Q: What is the target?

A: It is a bacterial anti-sigma factor antagonist, paired here with a 90-residue minibinder. Its site is mostly helical, with exposed hydrophobic side chains bordered by charged ones. Every verdict on binding comes from a computed assessment of the interface, so structures and outcomes alike are predicted, not measured.

Q: The target sequence is MPMKINRRQQNGVTILDLSGTITVGEGDIELREAVNDEMENGTRNLLLNCASVTTIDSAGVGGLVSSYTTAQKRGGNLKLLNLSQRANNLLVITKLMSVFEIHDDEKEAVASF

The binder starts as MNIIELLIKMLEELIEDVPNYNKDDLKDLLEFLGFLGDWVKEEEDYAAEEGDDDDDDDDEEEKEEFEEFKKLLKEAKEKNKAVLEEMEKQ

Predicted complex (target, then binder):
């Protein structure tokens, strides 16, 4: 299933609703491009909603790292919402759990910015 | 908050834990470490494209951290691969 990104805003936070797969050469590229486009357009508070991401591999986690780095270079904040158990396990084994701010409630996530 | 310094500390912890991971986790780790290598190359290419010739000495510390990161990344890949290969003999 190809990756699909839906953009919305809540209280000054841009939310990207991700659905489908974040895998090598497809979803990860689309994610990185979407994040870069938001930063180019002046977005500074970005929340990636992963509730509908069905498949993620280690390249997908790498795409999250790349996206985080892009946001940080532009003076923005990138946070994660509704990470799957698989994605959480990947962050644990890669020792990246402390890098990302991860929420499981959208209202709390939006308020954290 | 220096992302490279953070990644260095994470790789040091990862290297110590490699023998404790199961086979599937080691495969996931090896793929992730490969991505980090590609990402490092993209970052180096980006810096070169800017053509930035800074006379500022602060850049020397950042280059040293980046070289340490690359060294640890290579070490993590080699250790992960060695442990995974031993498991696959069984």
């Amino acid at each position: 299933m190809p990756m699909k990104i839906n953009r919305r805003q809540q209280n000054g936070v841009t939310i990207l609703d991700l659905s489908g797969t974040i895998t090598v050469g497809e979803g990860d590229i689309e994610l990185r491009e979407a994040v870069n486009d938001e930063m180019e357009n002046g977005t500074r508070n970005l929340l990636l909603n992963c509730a509908s991401v069905t498949t993620i591999d280690s390249a997908g986690v790498g795409g999250l790292v790349s996206s985080y780095t892009t946001a940080q270079k532009r003076g923005g904040n990138l946070k994660l919402l509704n990470l799957s158990q698989r994605a959480n396990n990947l962050l644990v084994i890669t020792k990246l759990m402390s890098v990302f701010e991860i929420h499981d409630d959208e209202k709390e996530a939006v308020a954290s910015f | 908050m220096n992302i490279i310094e953070l990644l260095i500390k994470m790789l040091e912890e990862l290297i110590e834990d490699v023998p404790n991971y199961n086979k599937d986790d080691l495969k996931d780790l090896l793929e992730f470490l490969g991505f980090l290598g590609d990402w490092v190359k993209e970052e180096e290419d980006y810096a070169a494209e800017e053509g930035d010739d800074d006379d500022d000495d602060d850049d020397e510390e950042e280059k040293e951290e980046f070289e340490e990161f690359k060294k640890l990344l290579k070490e993590a890949k080699e250790k992960n691969k060695a442990v995974l290969e031993e498991m696959e003999k069984q």

The first candidate mutates the binder with Leu6→Gln, Phe32→Tyr and Glu43→Gln. What happens?

A: Leu6 grazes target Val99, Phe32 lies against target Ser58, Val61, Gly62, Thr94 and Leu96, and Glu43 forms a salt bridge with target Lys73. Predicted binding is stronger, and this becomes the reference on which further mutations build. Tyr32 keeps most of that packing, while both glutamines make only light contact. The ring's hydroxyl may suit this partly polar patch, but no mutation can be credited separately.

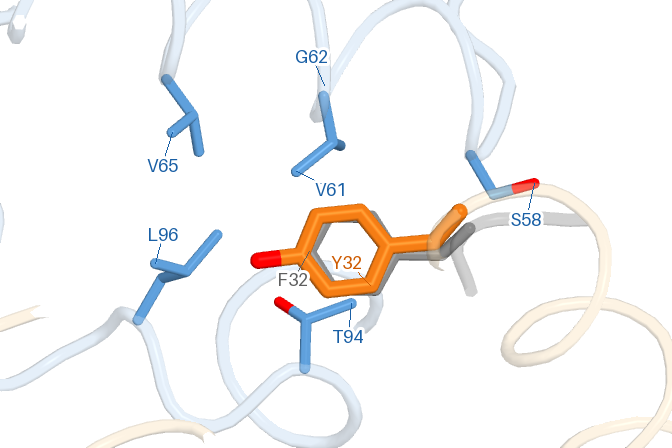
Phe32→Tyr near target Val61, Gly62, Thr94 and Leu96, with the old side chain gray, the new one orange and target residues blue. These views use one predicted model apiece and draw its polar contacts as dashes; the text goes by what most predictions agree on, which may be fewer bonds.

Q: What about Ile3→Leu, Asp28→Glu and Tyr32→Gly?

A: Ile3 rests on target Tyr68, Thr69 and Gln72, and Tyr32 covers the patch around target Val61. Binder Asp28 pairs with target Arg86, touches Leu90 and makes a backbone hydrogen bond to Ser58. The candidate is a far poorer predicted binder, with no reliable placement on the target. Losing the central ring is the likeliest cause.

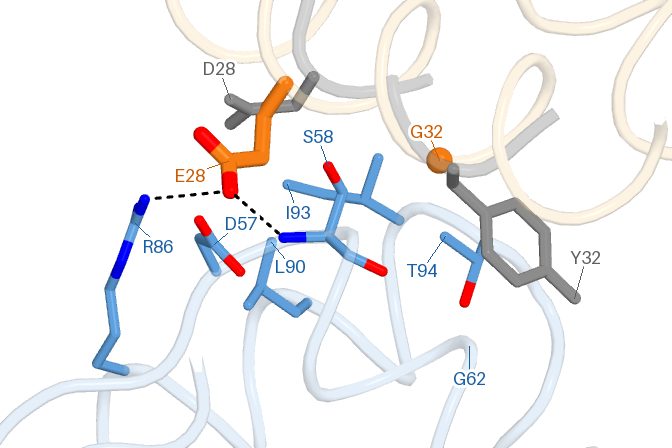
Asp28→Glu and Tyr32→Gly near target Ser58, Gly62, Arg86 and Thr94.

Q: And Leu7→Ala, Glu13→Val and Asp25→Ser?

A: The original residues touch target Val65, Lys95 and Ile93, respectively. Predicted binding is weaker. Val13 and Ser25 keep their partners, but Ala7 falls short of the target. Lost hydrophobic contact and one less acid beside that lysine may both matter.

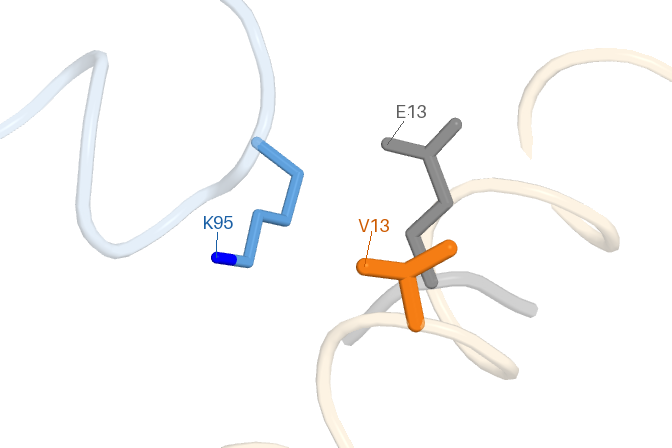
Glu13→Val beside target Lys95.

Q: What does Met10→Ile do alone?

A: Met10, in the first helix, contacts target Lys95 and Leu96. The mutation is predicted to be helpful and joins the reference. Ile10 keeps only the lysine, while binder Leu14 also reaches it and the Ile3 backbone hydrogen-bonds to target Gln72. A compact, branched side chain may let the helix settle better.

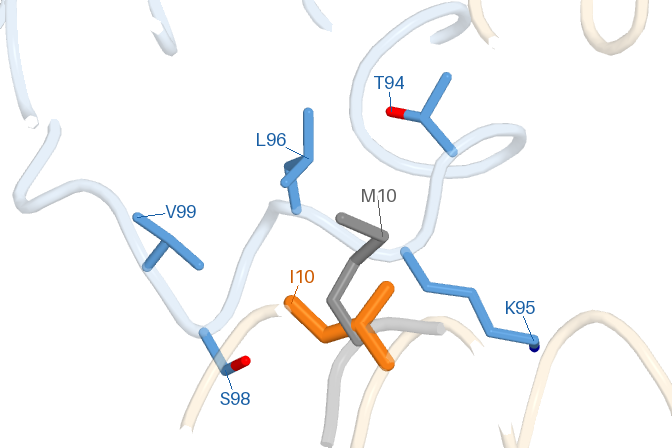
Met10→Ile beside target Lys95 and Leu96.

Q: How do Ile10→Ser, Tyr21→Asp and Leu29→Tyr fare?

A: Ile10 touches target Lys95 and Leu29 touches target Thr94, while Tyr21, in a loop, leans on target Ile93 and hydrogen-bonds to its backbone. This candidate comes out far behind in the prediction. Ser10 still meets the lysine, but Asp21 loses contact and Tyr29 only brushes Ile93. The binder's hold on this stretch of the target probably loosens.

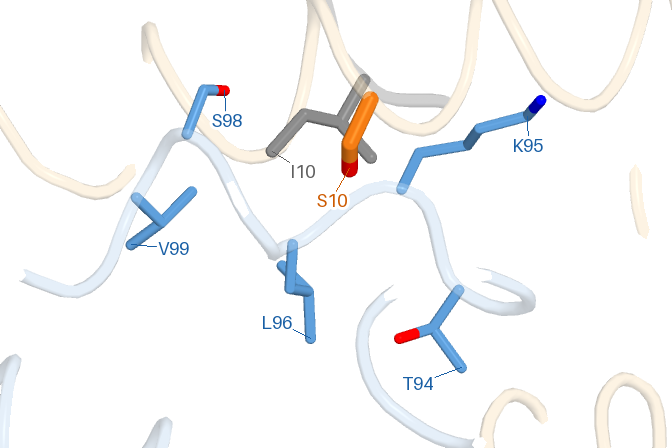
Ile10→Ser near target Thr94, Lys95 and Leu96.

Q: What about Leu36→Met?

A: Leu36, in the second helix, hardly reaches target Val65. The mutant is a better predicted binder and becomes the reference. Met36 sits against the valine, plausibly because its longer, flexible chain spans the gap. Binder Gln43 gains a hydrogen bond to target Lys73, though Ile3 lets go of target Gln72.

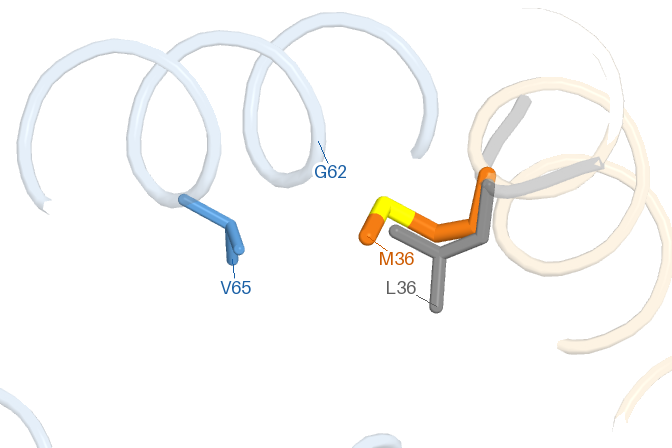
Leu36→Met near target Gly62 and Val65.

Q: And Glu31→Gln?

A: Glu31 hydrogen-bonds to target Ser58 and sits near the like-charged target Asp57. Predicted binding is essentially unchanged, so the reference stays. Gln31 hydrogen-bonds to both, but exposed polar contacts may gain little over contact with water.

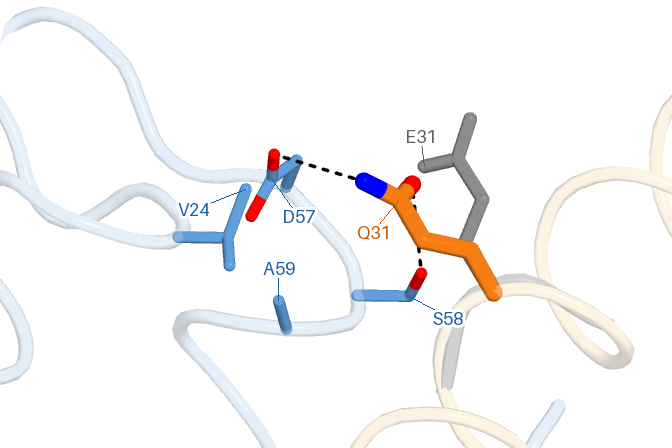
Glu31→Gln beside target Asp57 and Ser58.

Q: Next are Tyr21→Phe, Asp28→Ile and Phe35→Pro.

A: Tyr21 bonds to target Ile93, binder Asp28 pairs with target Arg86, and Phe35 covers target Ala59, Gly62 and Gly63. Together the mutations are predicted to be very harmful. Phe21 loses the hydrogen bond, Ile28 trades the salt bridge for contact with Ile93, and Pro35 keeps only Ala59. Proline probably also distorts the helix.

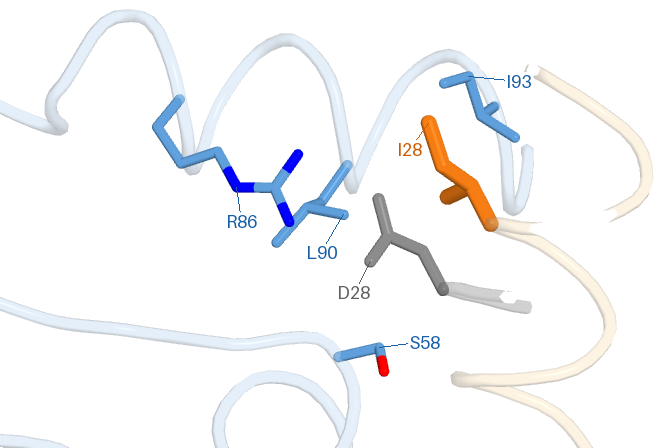
Asp28→Ile near target Ser58, Arg86, Leu90 and Ile93.

Q: What if Phe35→Pro comes with Ile3→Lys and Leu29→Met?

A: Phe35 covers the target's glycines, Ile3 touches target Tyr68 and Thr69, and Leu29 meets target Thr94. Predicted binding is much weaker, and no trustworthy pose emerges. A mid-helix proline is again a suspect, though the other mutations may contribute.

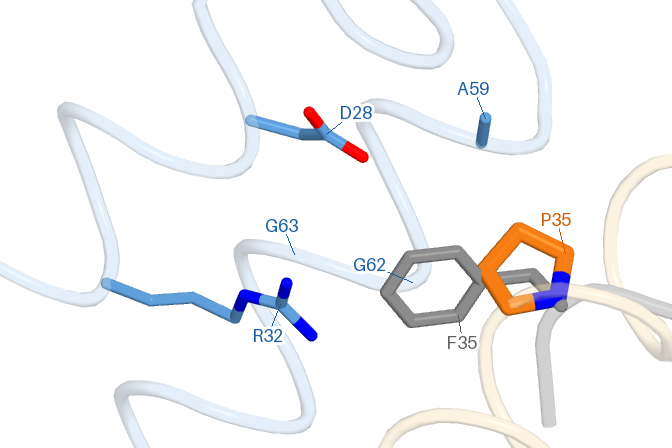
Phe35→Pro near target Ala59, Gly62 and Gly63.

Q: How about Glu13→Thr, Tyr21→Phe and Asp28→Trp?

A: Glu13 lies against target Lys95, Tyr21 bonds to target Ile93, and binder Asp28 pairs with target Arg86. The result is a poorer predicted binder. Thr13 and Phe21 keep their packing, and Trp28 spreads from target Asp57 to Thr94. However, the hydrogen bond and salt bridge disappear, and binder Tyr32 and Met36 lose contacts, suggesting that the bulky ring displaces its neighbors.

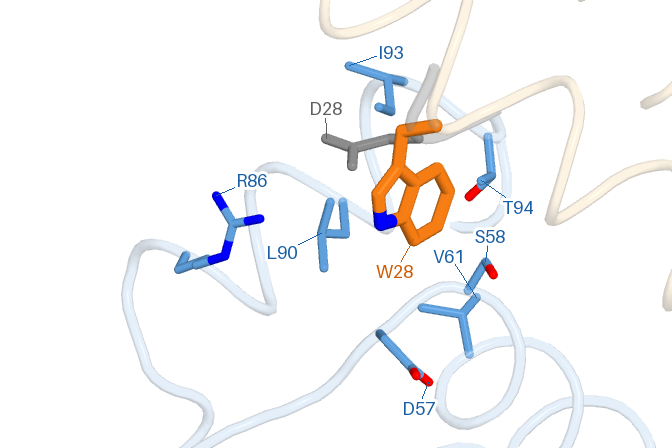
Asp28→Trp near target Asp57, Ser58, Arg86, Ile93 and Thr94.

Q: And Asp25→Lys, Phe35→Met and Gln43→Arg?

A: Asp25 touches target Ile93, Phe35 lies over the target's glycines, and Gln43 hydrogen-bonds to target Lys73. This set comes out behind in the prediction. Lys25 keeps its contact and Met35 shifts toward target Asp28, while Arg43 puts a positive charge beside Lys73. Repulsion there is a plausible contributor.

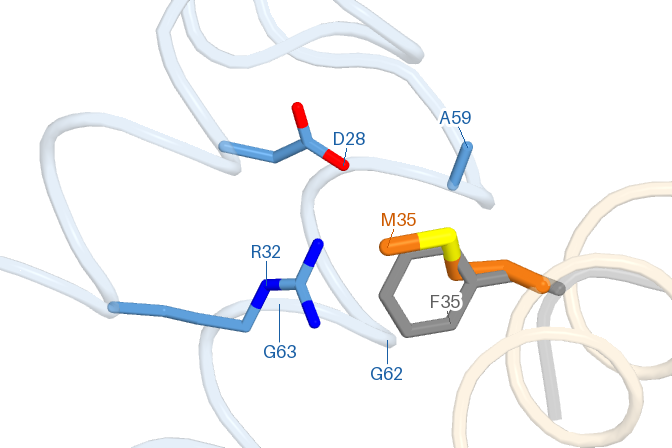
Phe35→Met near target Asp28, Ala59 and Gly62.

Q: What does Ala48→Lys do?

A: Ala48 has no lasting contact with the target. The mutation is predicted to be harmless, but brings no gain and is not kept. Lys48 also stays clear, which likely explains the tolerance.

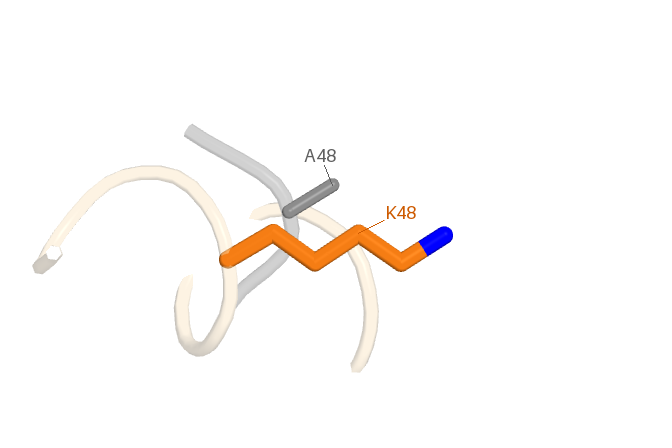
Ala48→Lys, with no target residue close enough to draw.

Q: What about Asp28→Gln, Leu29→Ser and Trp39→Leu?

A: Binder Asp28 pairs with target Arg86, Leu29 meets target Thr94, and Trp39 rests on target Ser66 and Thr69, hydrogen-bonding to the serine. Predicted binding is far weaker. Gln28 keeps the backbone bond to target Ser58 but loses the salt bridge, and Ser29 and Leu39 only skim the surface. The second helix seems to lose support at both ends of the site.

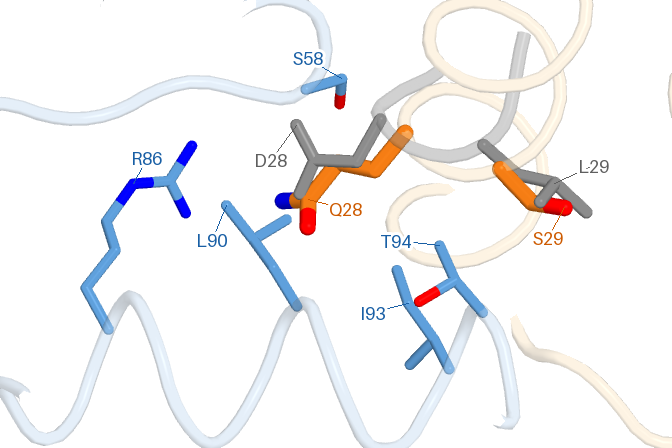
Asp28→Gln and Leu29→Ser near target Ser58, Arg86, Ile93 and Thr94.

Q: And Glu31→Ala, Glu61→Gln and Phe66→Ile?

A: Glu31 sits by target Asp57 and bonds to Ser58, while the other two, in the third helix, make no steady target contact. The candidate comes out ahead in the prediction and becomes the reference. Ala31 just grazes Ser58, positions 61 and 66 remain off the interface, and binder Ile3 regains target Gln72. Removing the like charge may help, but Glu31→Gln did that without benefit, so the contacts leave the gain unexplained.

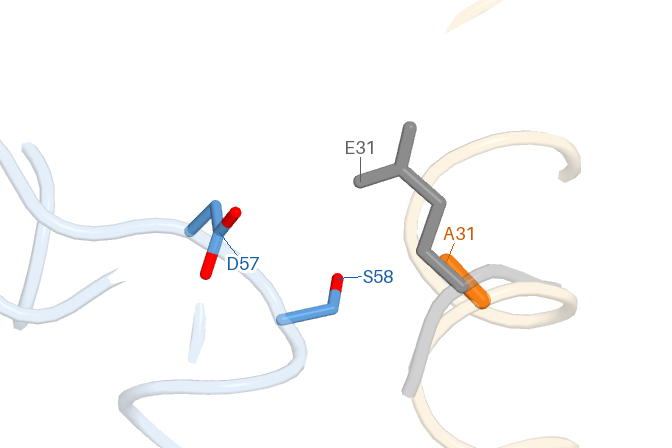
Glu31→Ala beside target Asp57 and Ser58.

Q: How does Val40→Ser fare?

A: Val40 makes no persistent contact with the target. Predicted binding is much weaker, with no dependable pose. Interface contacts cannot explain this; the valine may support the binder's own fold, which a small polar residue could unsettle.

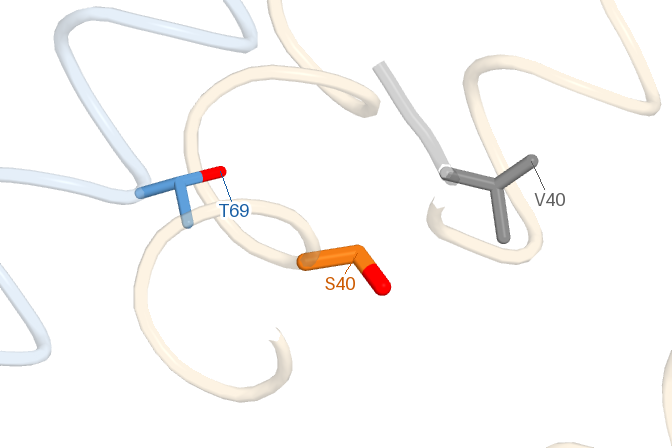
Val40→Ser near target Thr69, with the variant laid onto the reference's pose.

Q: What about Leu14→Met, Phe35→Leu and Glu62→Leu?

A: Leu14 touches target Thr94 and Lys95, Phe35 lies on target Gly62, and Glu62 brushes target Lys73. The combination is predicted to be harmful. Met14 keeps only Thr94, Leu35 shifts to target Ala59, and Leu62 makes no contact. A flat ring may suit the backbone exposed at glycine better than leucine does.

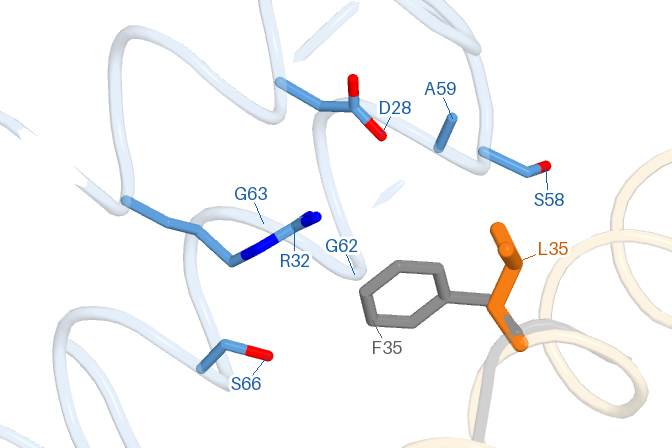
Phe35→Leu near target Ala59, Gly62 and Gly63.

Q: And Ile3→Leu, Asp28→Tyr and Trp39→Met?

A: Ile3 meets target Tyr68, Thr69 and Gln72, and binder Asp28 pairs with target Arg86. Trp39 spans target Val65, Ser66 and Thr69, hydrogen-bonding to the threonine. This is a much poorer predicted binder. Leu3 keeps only Thr69, and Met39 scarcely reaches Ser66. Tyr28 bonds to the backbone of target Asp57 and Ser58, which apparently cannot offset the lost salt bridge and packing.

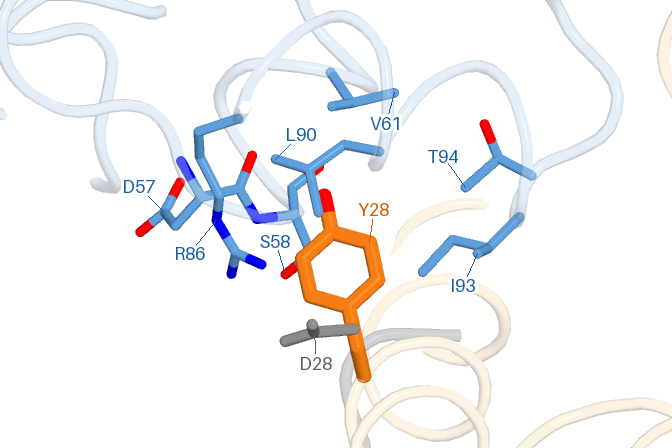
Asp28→Tyr near target Asp57, Ser58, Arg86 and Ile93.

Q: Which design is best overall?

A: It is the reference carrying Leu6→Gln, Met10→Ile, Glu31→Ala, Phe32→Tyr, Leu36→Met, Glu43→Gln, Glu61→Gln and Phe66→Ile. Its predicted binding is far stronger than the starting design's, and its interface is modelled with confidence.

Its sequence is MNIIEQLIKILEELIEDVPNYNKDDLKDLLAYLGFMGDWVKEQEDYAAEEGDDDDDDDDEQEKEEIEEFKKLLKEAKEKNKAVLEEMEKQ

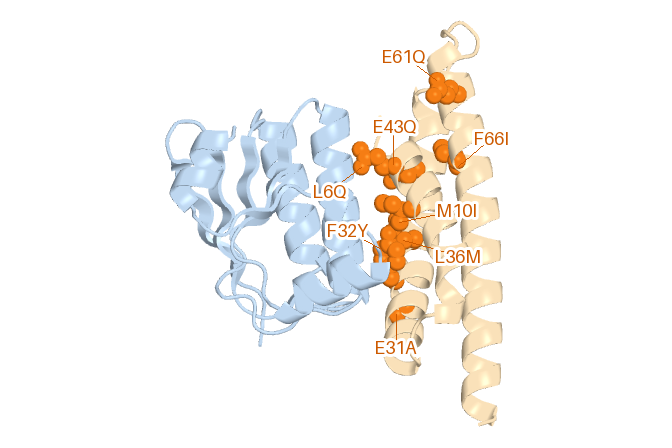
The final complex, with the target pale blue, the binder pale orange and side chains that differ from the start as orange spheres.

Q: What does this target want from a binder?

A: The predictions favor an unbroken helix laying large side chains across the site: Tyr32 on target Val61, Thr94 and Leu96, Phe35 on target Gly62, Met36 on target Val65, and Trp39 on target Ser66 and Thr69. Branched hydrophobic residues flank these, with Ile3 on target Tyr68, Ile10 and Leu14 by target Lys95, and Leu29 on target Thr94. Only Ile10 and Met36 show a predicted benefit in isolation; most other preferences are inferred from grouped mutations.

At the rim, they favor matched polar partners: Asp17 with target Lys95, Asp28 with target Arg86, Glu42 with target Arg32, Gln43 with target Lys73, and Tyr21 with the backbone of target Ile93. They disfavor proline in the binding helix, shrinking its aromatic residues, swapping binder Asp28 for bulk, and positive charge beside target Lys73. They also favor keeping binder Val40, although it makes no steady contact with the target.